Student: The target is an ABC transporter domain-containing protein: MLETKNLGFWYQNQADTLFKEVNLQFEAGKMYAILGKSGSGKTTFLSLISALESPKEGEILYNTENLDKIGLTRFRRHHLAIVFQAYNLLTYMTAYQNVSSALDISGVKKENKRTFITESLKSVGITEDLCHKKVAQLSGGQQQRVAIVRAMITGADIIVADEPTGNLDAETGREMIALFEKIAHEQGKIVILVTHDSDIAKRSDVTYELKDKVFHVRS

The starting design is a 69-residue minibinder: MSARERRLPAVALLAVDLLYFVAWFKKHHPGVPMSPQMQKTIREDLEEIVEYWRRAEDDDDDDDDRRRR

Folding the sequences together gives this model.
């Protein structure tokens, strides 16, 4: 379980506090939405729960252990997958090569690496034929599916996505949200979607709306 | 193929992620300087890239020494 305890943050001056006394819980097997308008502080909150930034007040816990004690870089490497709106794939390389490179840097050992990668890509709808095509030859939705596998190939327990459908048409976007639901419900992961789209929030198991510096539970 | 060449795609991938993260922060927080902690995060990620690539050089050297014997 990932949780915040009396979390508070500001960038330069405490007078410009973005939020404080934040107490939220993120359980395995559920998909969460962090709903907020542009400028509400939702991307700042993403940075905190993604261990890219430390709180000014309070703490963030993973399985009762403080992130600062675990180590932020160690937490991101072993427990967290971040998917930004841009895919960050090497477009002249294949889907397989992008995922293989991420696995190599992680240091995770697999008895049959090729099968592990191809089955992981197949699980998100990237067939063996597609996985050997250069990423530039894939659709936007296919590229994002590859990016999700690349991010999660290390065995992350938590996936955090920033505006995951912002570059997709409505139908492709719905399919992508269904993939995130499957990751949460079937693989038992913590899934957190940071978005301004209330339709995405409605499909989530729990919605935390950030408005006027306060998080509200919606559902 | 050397260990260095085999690791180059991963080095490139990490560099792209780091560049995107900096651009992402600047896009969402115009006029806000990165905090000391966020700067530390960037530095640690950069150090990881360098260390990963440095180990490839050590692997190549070890292989050459074994083959000489």
């Amino acid at each position: 379980m990932l949780e915040t305890k009396n979390l508070g943050f500001w960038y330069q001056n405490q007078a410009d506090t973005l939020f404080k006394e934040v107490n939220l819980q993120f359980e395995a097997g559920k998909m969460y939405a962090i709903l907020g308008k542009s400028g509400s502080g939702k991307t700042t909150f993403l940075s905190l729960i993604s261990a890219l930034e430390s709180p000014k007040e309070g703490e963030i816990l993973y399985n009762t252990e403080n992130l600062d004690k675990i180590g932020l870089t160690r937490f991101r490497r072993h427990h967290l997958a971040i998917v930004f709106q841009a895919y960050n794939l090497l477009t002249y390389m294949t889907a397989y090569q992008n995922v293989s490179s991420a696995l190599d840097i992680s240091g995770v050992k697999k008895e049959n690496k090729r099968t592990f990668i191809t089955e992981s890509l197949k699980s998100v709808g990237i067939t063996e034929d597609l996985c050997h095509k250069k990423v530039a030859q894939l659709s936007g939705g296919q590229q994002q599916r590859v990016a999700i596998v690349r991010a999660m190939i290390t065995g992350a327990d938590i996936i955090v996505a920033d505006e995951p459908t912002g570059n997709l048409d409505a139908e492709t976007g719905r399919e992508m949200i269904a993939l995130f639901e499957k990751i949460a419900h079937e693989q038992g992961k913590i899934v957190i979607l940071v978005t301004h789209d209330s339709d995405i929030a409605k499909r989530s198991d729990v919605t935390y709306e950030l408005k006027d510096k306060v998080f509200h539970v919606r559902s | 193929m050397s260990a260095r060449e085999r690791r180059l795609p991963a080095v490139a991938l990490l560099a792209v992620d780091l560049l995107y993260f900096v651009a992402w922060f600047k896009k969402h927080h115009p006029g806000v300087p990165m905090s000391p902690q966020m700067q530390k995060t960037i530095r640690e990620d950069l150090e990881e890239i360098v260390e990963y690539w440095r180990r490839a050089e050590d692997d190549d050297d070890d292989d050459d020494d074994r083959r000489r014997r």

How does it sit on the target?

Tutor: All structures and binding effects here are computational predictions, with no experiments behind them. The binder's first helix runs from the target's Met93 and Ile105, past Asn88 and Phe84, to Thr43. A loop then passes the target's Tyr11 and Glu53, and the second helix returns along its Leu52, Thr73, Arg76 and Arg77. This design is the current lead until a variant beats it.

Student: The binder's Pro9 packs on the target's Met93, and Asp17 forms a salt bridge with the target's Arg150. Are P9L and D17H together good or bad for binding?

Tutor: Bad, as predicted, and the variant has no reliable placement. Losing the charge opposite Arg150 may matter, but either mutation could be responsible.

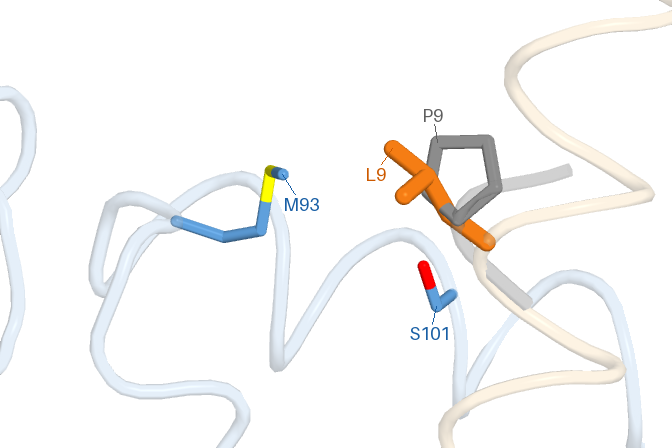
P9L near the target's Met93 and Ser101, with the old side chain gray, the new one orange and target residues blue. Each close-up shows one of several predicted models, with close polar atoms joined by dashes; the discussion ignores those that don't recur across predictions.

Student: Val32, in the binder's loop, rests on the target's Tyr11. Is V32R favourable?

Tutor: No, it is predicted to be unfavourable in this design. The model cannot place the variant with confidence, so contacts offer no explanation.

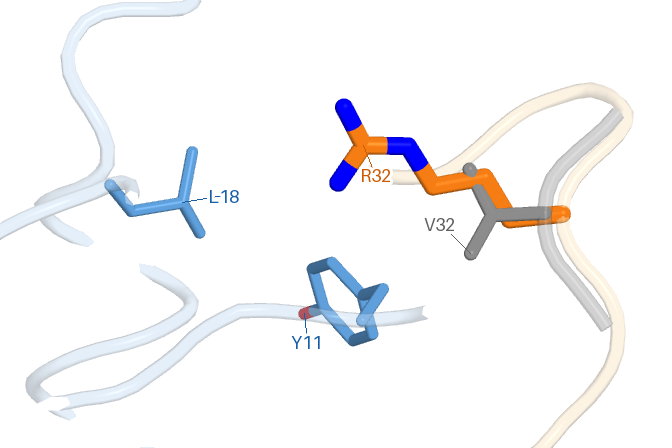
V32R with the target's Tyr11 and Leu18.

Student: The binder's Phe25 also lies against that tyrosine. Does F25I retain, exceed or fall short of the current lead's binding?

Tutor: Its predicted binding falls short, and the pose is uncertain. Isoleucine is still hydrophobic, but may be a poorer partner for tyrosine than a flat ring.

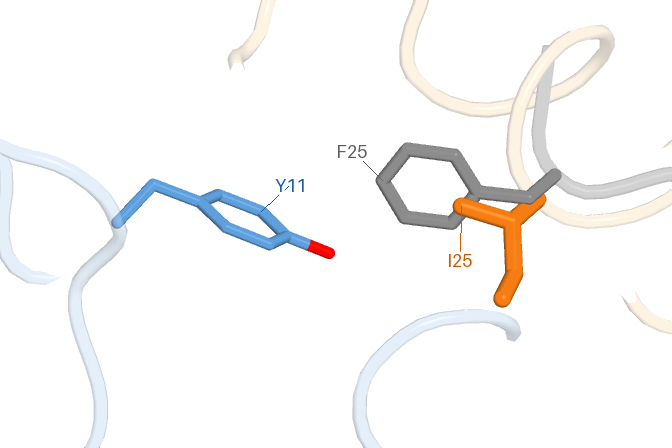
F25I beside the target's Tyr11.

Student: Take P9N, Y20K and Y52P together. Pro9 meets the target's Met93, Tyr20 covers its Phe84, Ala86 and Asn88, and Tyr52 grazes its Asp104 and Ile105. Good or bad?

Tutor: Very bad in the prediction, with no dependable pose. Proline could disrupt the second helix, and lysine may suit Phe84 poorly, but their effects cannot be separated.

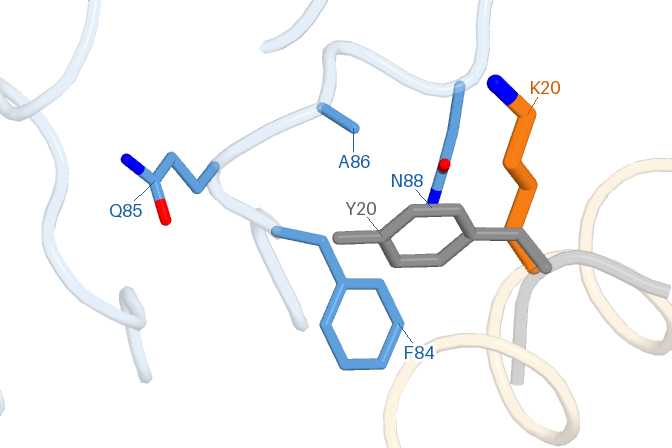
Y20K among the target's Phe84, Gln85, Ala86 and Asn88.

Student: Is combining P9V, H28N and V32T favourable? The original residues touch the target's Met93, Thr43 and Tyr11, respectively.

Tutor: It is predicted to be neutral, so the current lead stays. Each replacement keeps the same partner, suggesting that these positions accept modest changes.

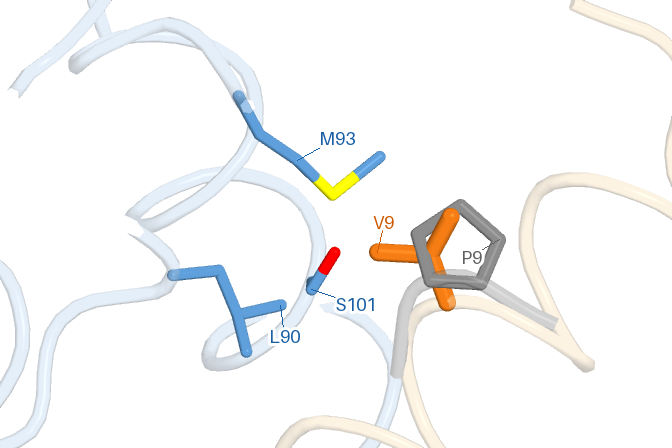
P9V near the target's Leu90, Met93 and Ser101.

Student: Glu44, in the binder's second helix, hydrogen-bonds to the target's Thr73. How does E44Y compare with the current lead?

Tutor: It falls short in computed binding. The tyrosine only brushes Thr73, so it probably gives up a useful hydrogen bond for little packing.

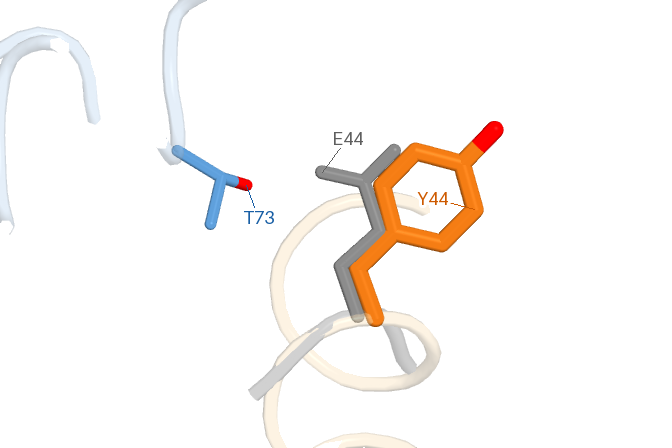
E44Y beside the target's Thr73.

Student: The binder's Phe21 packs on the target's Leu52, and Gln37 against the target's Glu53, Ser54 and Leu72. Good or bad: F21M with Q37E?

Tutor: Very bad, by prediction, and no trustworthy pose emerges. Glutamate could repel Glu53, while methionine lacks the ring that covers Leu52. Either or both may contribute.

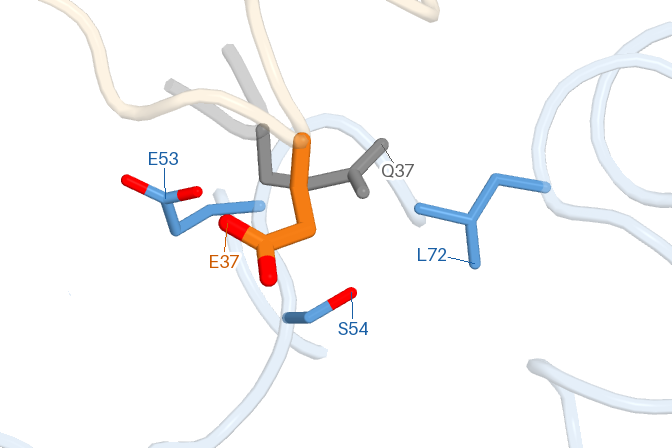
Q37E with the target's Glu53, Ser54 and Leu72.

Student: Thr41, in the binder's second helix, hydrogen-bonds to the backbone of the target's Leu52. Is T41V favourable?

Tutor: Yes, predicted binding improves, and this variant becomes the current lead. Valine packs against the target's Leu52 and Arg76. It has nearly threonine's shape, with a methyl replacing the hydroxyl, so nonpolar packing seems worth more here than that hydrogen bond.

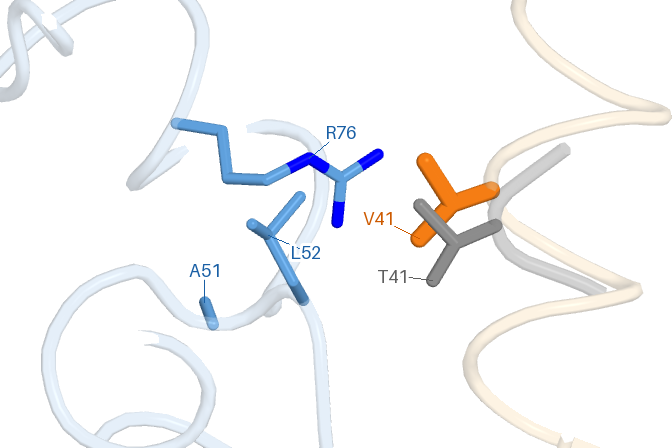
T41V among the target's Ala51, Leu52 and Arg76.

Student: Phe21 meets the target's Leu52, Asp45 now just reaches its Arg77, and Glu48 forms a salt bridge with that arginine. Do F21P, D45L and E48M together retain, exceed or fall short of the current lead?

Tutor: They fall far short in the prediction, with the placement unresolved. Proline removes a ring and may kink the first helix, while the other mutations strip polar groups from beside Arg77. None can be blamed individually.

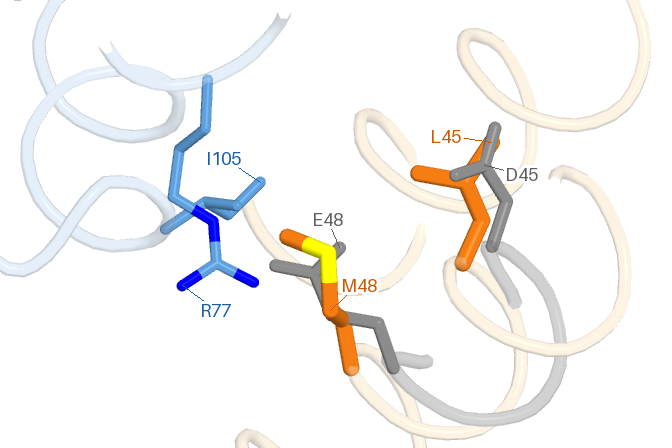
E48M and D45L near the target's Arg77 and Ile105.

Student: The binder's Ala10 sits against the target's Ser101 and Ile105. Trp24 packs on the target's Thr43, Leu46 and Phe84 and hydrogen-bonds to its Asp162. Are A10E and W24I together good or bad?

Tutor: Very bad for predicted binding, and the model finds no convincing arrangement. Isoleucine has neither tryptophan's broad surface nor its ring NH, and glutamate brings charge toward Ile105. Both are plausible causes.

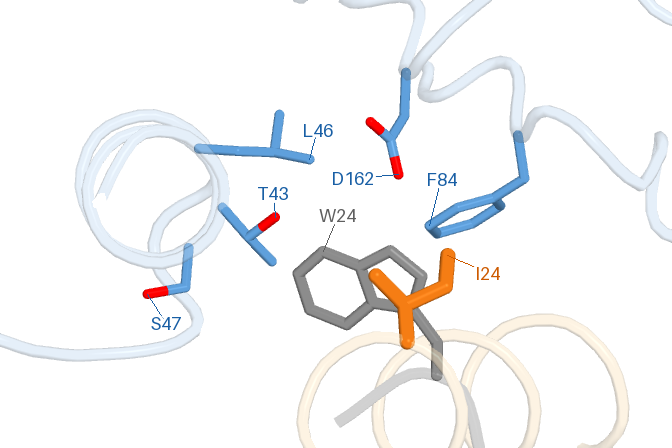
W24I amid the target's Thr43, Leu46, Ser47, Phe84 and Asp162.

Student: Ser35, in the binder's loop, hydrogen-bonds to the target's Glu53. Is S35N favourable?

Tutor: No, it is predicted to be strongly unfavourable, leaving the pose in doubt. Asparagine can also donate hydrogen bonds, so the position may need serine's short reach and particular geometry.

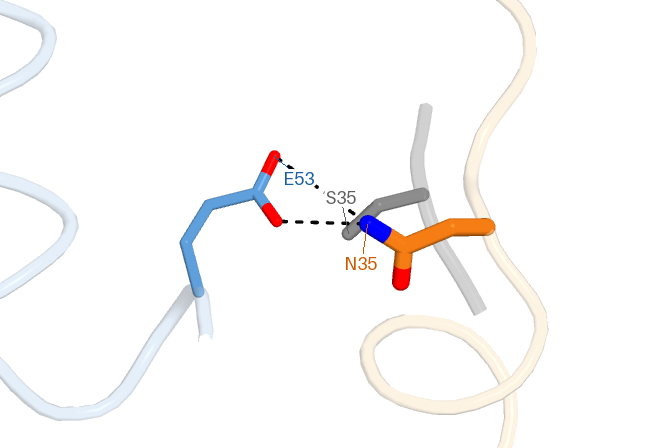
S35N beside the target's Glu53.

Student: The binder's Leu13 packs on the target's Leu90, Ala102 and Arg150, and Phe25 on the target's Tyr11. Where does L13A with F25K stand against the current lead?

Tutor: Far short in modelled binding. Alanine keeps only Leu90, and the binder's Val16 loses touch with the target's Asn88. Lysine gains a hydrogen bond to Tyr11 and a salt bridge to the target's Glu53. Those exposed polar contacts may not repay the lost packing, although neither mutation is isolated.

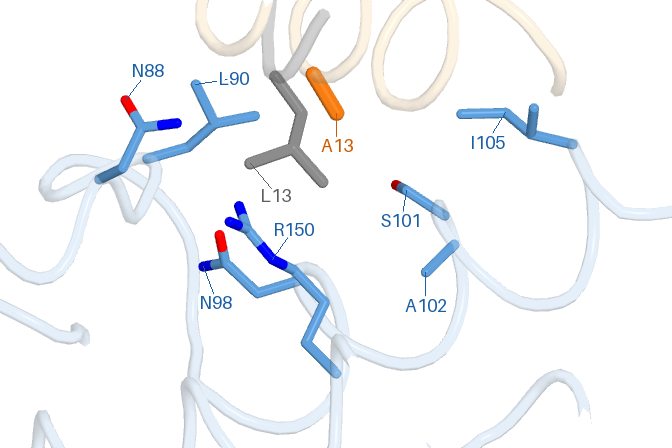
L13A with surrounding target residues, including Leu90, Ala102 and Arg150.

Student: Good or bad: P9R, V16S and E48Q together? Pro9 touches the target's Met93, Val16 packs on its Asn88 and Leu90, and Glu48 pairs with its Arg77.

Tutor: Good, according to the prediction, and all three join V41 in the current lead. Arg9 reaches the target's Gln97 as well as Met93, Ser16 hydrogen-bonds to Asn88, and Gln48 rests against Arg77 without a salt bridge. The binder's Ala10 loses contact with the target's Ser101. Longer reach at 9 or a polar partner for Asn88 could explain the gain, but the credit belongs to the set.

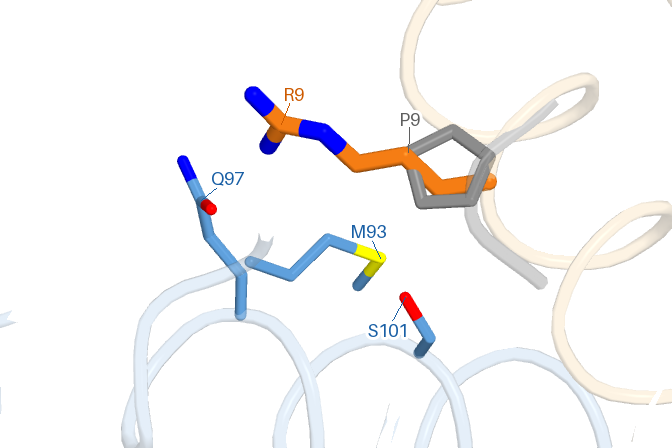
P9R near the target's Met93, Gln97 and Ser101.

Student: The binder's Tyr20 packs on the target's Phe84, Ala86 and Asn88 and now hydrogen-bonds to the Ala86 backbone. Tyr52 skims the target's Asp104 and Ile105. Is Y20T with Y52W favourable?

Tutor: Yes, it is predicted to be favourable, and both enter the current lead. Thr20 still touches Phe84 and Asn88 and hydrogen-bonds to the latter, while Trp52 packs properly on Asp104 and Ile105. The binder's Phe21 gains contact with Phe84, though its Ser16 and Asp17 lose hydrogen bonds to Asn88. A smaller residue at 20 may let the helix settle, and a larger ring at 52 may cover more surface; their shares are unknown.

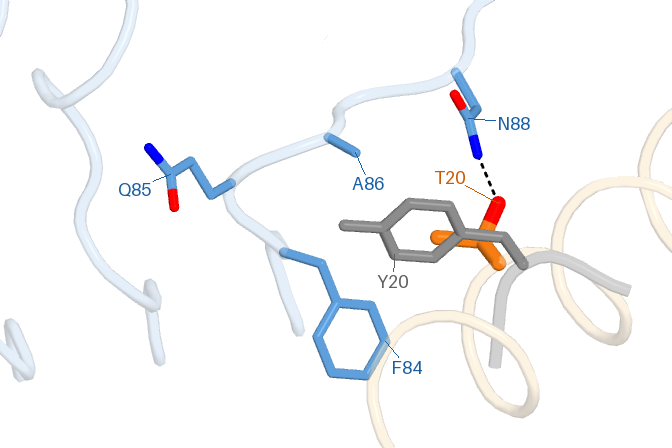
Y20T among the target's Phe84, Gln85, Ala86 and Asn88.

Student: Met1, at the binder's tip, has no steady target contact. Does M1E retain, exceed or fall short of the current lead's binding?

Tutor: It retains the predicted binding and is not carried forward. Glutamate only glances off the target's Gln97, probably too loosely to matter.

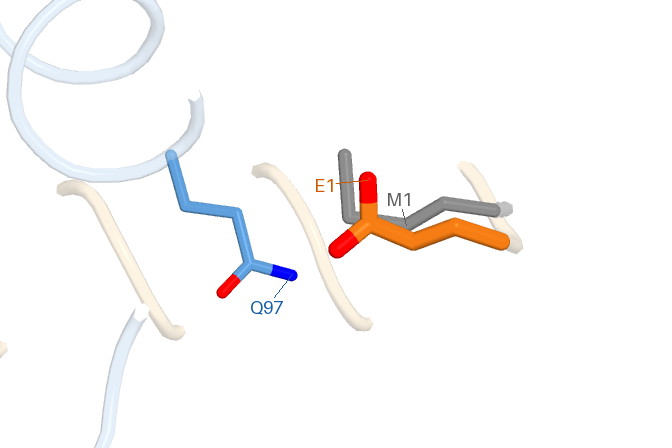
M1E near the target's Gln97.

Student: The binder's Leu13 now lies against the target's Ser101, Ala102, Ile105 and Arg150, and Phe21 against the target's Leu52 and Phe84. Good or bad: L13Y with F21R?

Tutor: Very bad, as computed. Both replacements keep the same neighbours, so the contacts alone do not explain it. Tyrosine may crowd the site, or arginine may pay a price for putting charge on a hydrophobic patch.

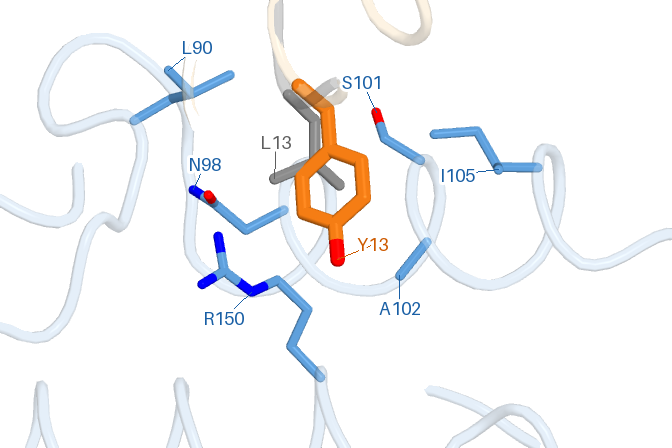
L13Y with surrounding target residues, including Ser101, Ala102, Ile105 and Arg150.

Student: The binder's Val32 still touches the target's Tyr11. Is V32R favourable in the current lead?

Tutor: It is predicted to be neutral and is not adopted. Arginine packs on Tyr11, and the binder's Lys27 gains a hydrogen bond to the target's Gln85. The same mutation hurts the starting design, so its effect seems to depend on the rest of the interface.

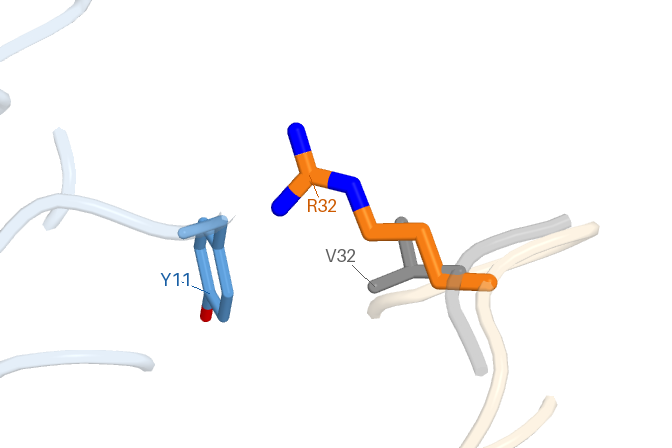
V32R beside the target's Tyr11.

Student: The binder's His28 packs on the target's Thr43. How does H28N alone compare with the current lead?

Tutor: It retains the expected binding, so the current lead stays. Asparagine also rests on Thr43, suggesting that this contact needs no ring.

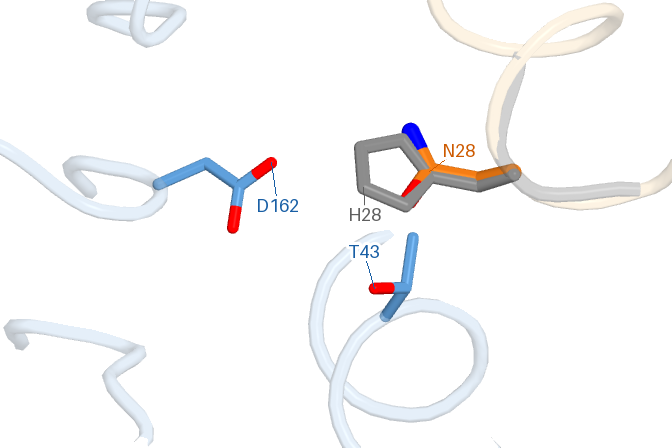
H28N near the target's Thr43 and Asp162.

Student: Which design is best overall?

Tutor: The one carrying P9R, V16S, Y20T, T41V, E48Q and Y52W. Its predicted binding is far better than the start's, and its interface is modelled with confidence: MSARERRLRAVALLASDLLTFVAWFKKHHPGVPMSPQMQKVIREDLEQIVEWWRRAEDDDDDDDDRRRR

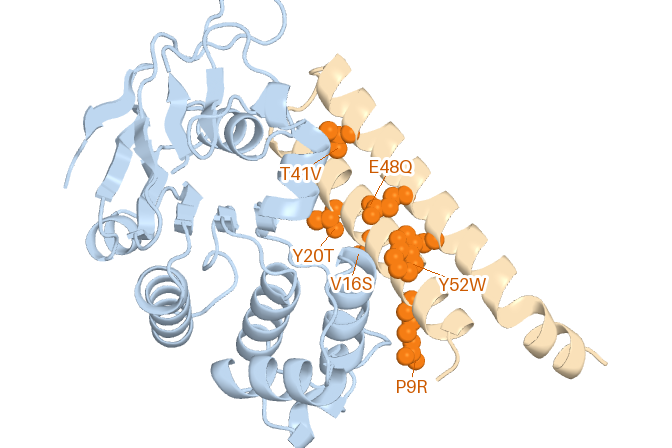
The final complex, with the target pale blue, the binder pale orange and side chains that differ from the start as orange spheres.

Student: What does this target want from a binder?

Tutor: The predictions favour a hydrophobic face on the first helix: Leu13 by the target's Ala102 and Ile105, Phe21 over its Leu52 and Phe84, and Trp24 against its Leu46 and Phe84 with a hydrogen bond to its Asp162. That evidence comes from combined mutations, as does the support for small hydroxyl residues at 16 and 20 beside the target's Asn88, and for Arg9, Gln48 and Trp52.

Single mutations speak more clearly. They favour nonpolar Val41 against the target's Leu52, short Ser35 beside its Glu53, Glu44 by its Thr73, and an aromatic residue at 25, although that ring's contact with the target's Tyr11 does not persist in the final model. Positions 1 and 28 look tolerant, and 32 depends on context.

The predictions argue against prolines within the helices' contact faces, resizing Leu13, putting charge on the hydrophobic patches, or placing an acid beside the target's Glu53, though each warning rests on variants with several mutations.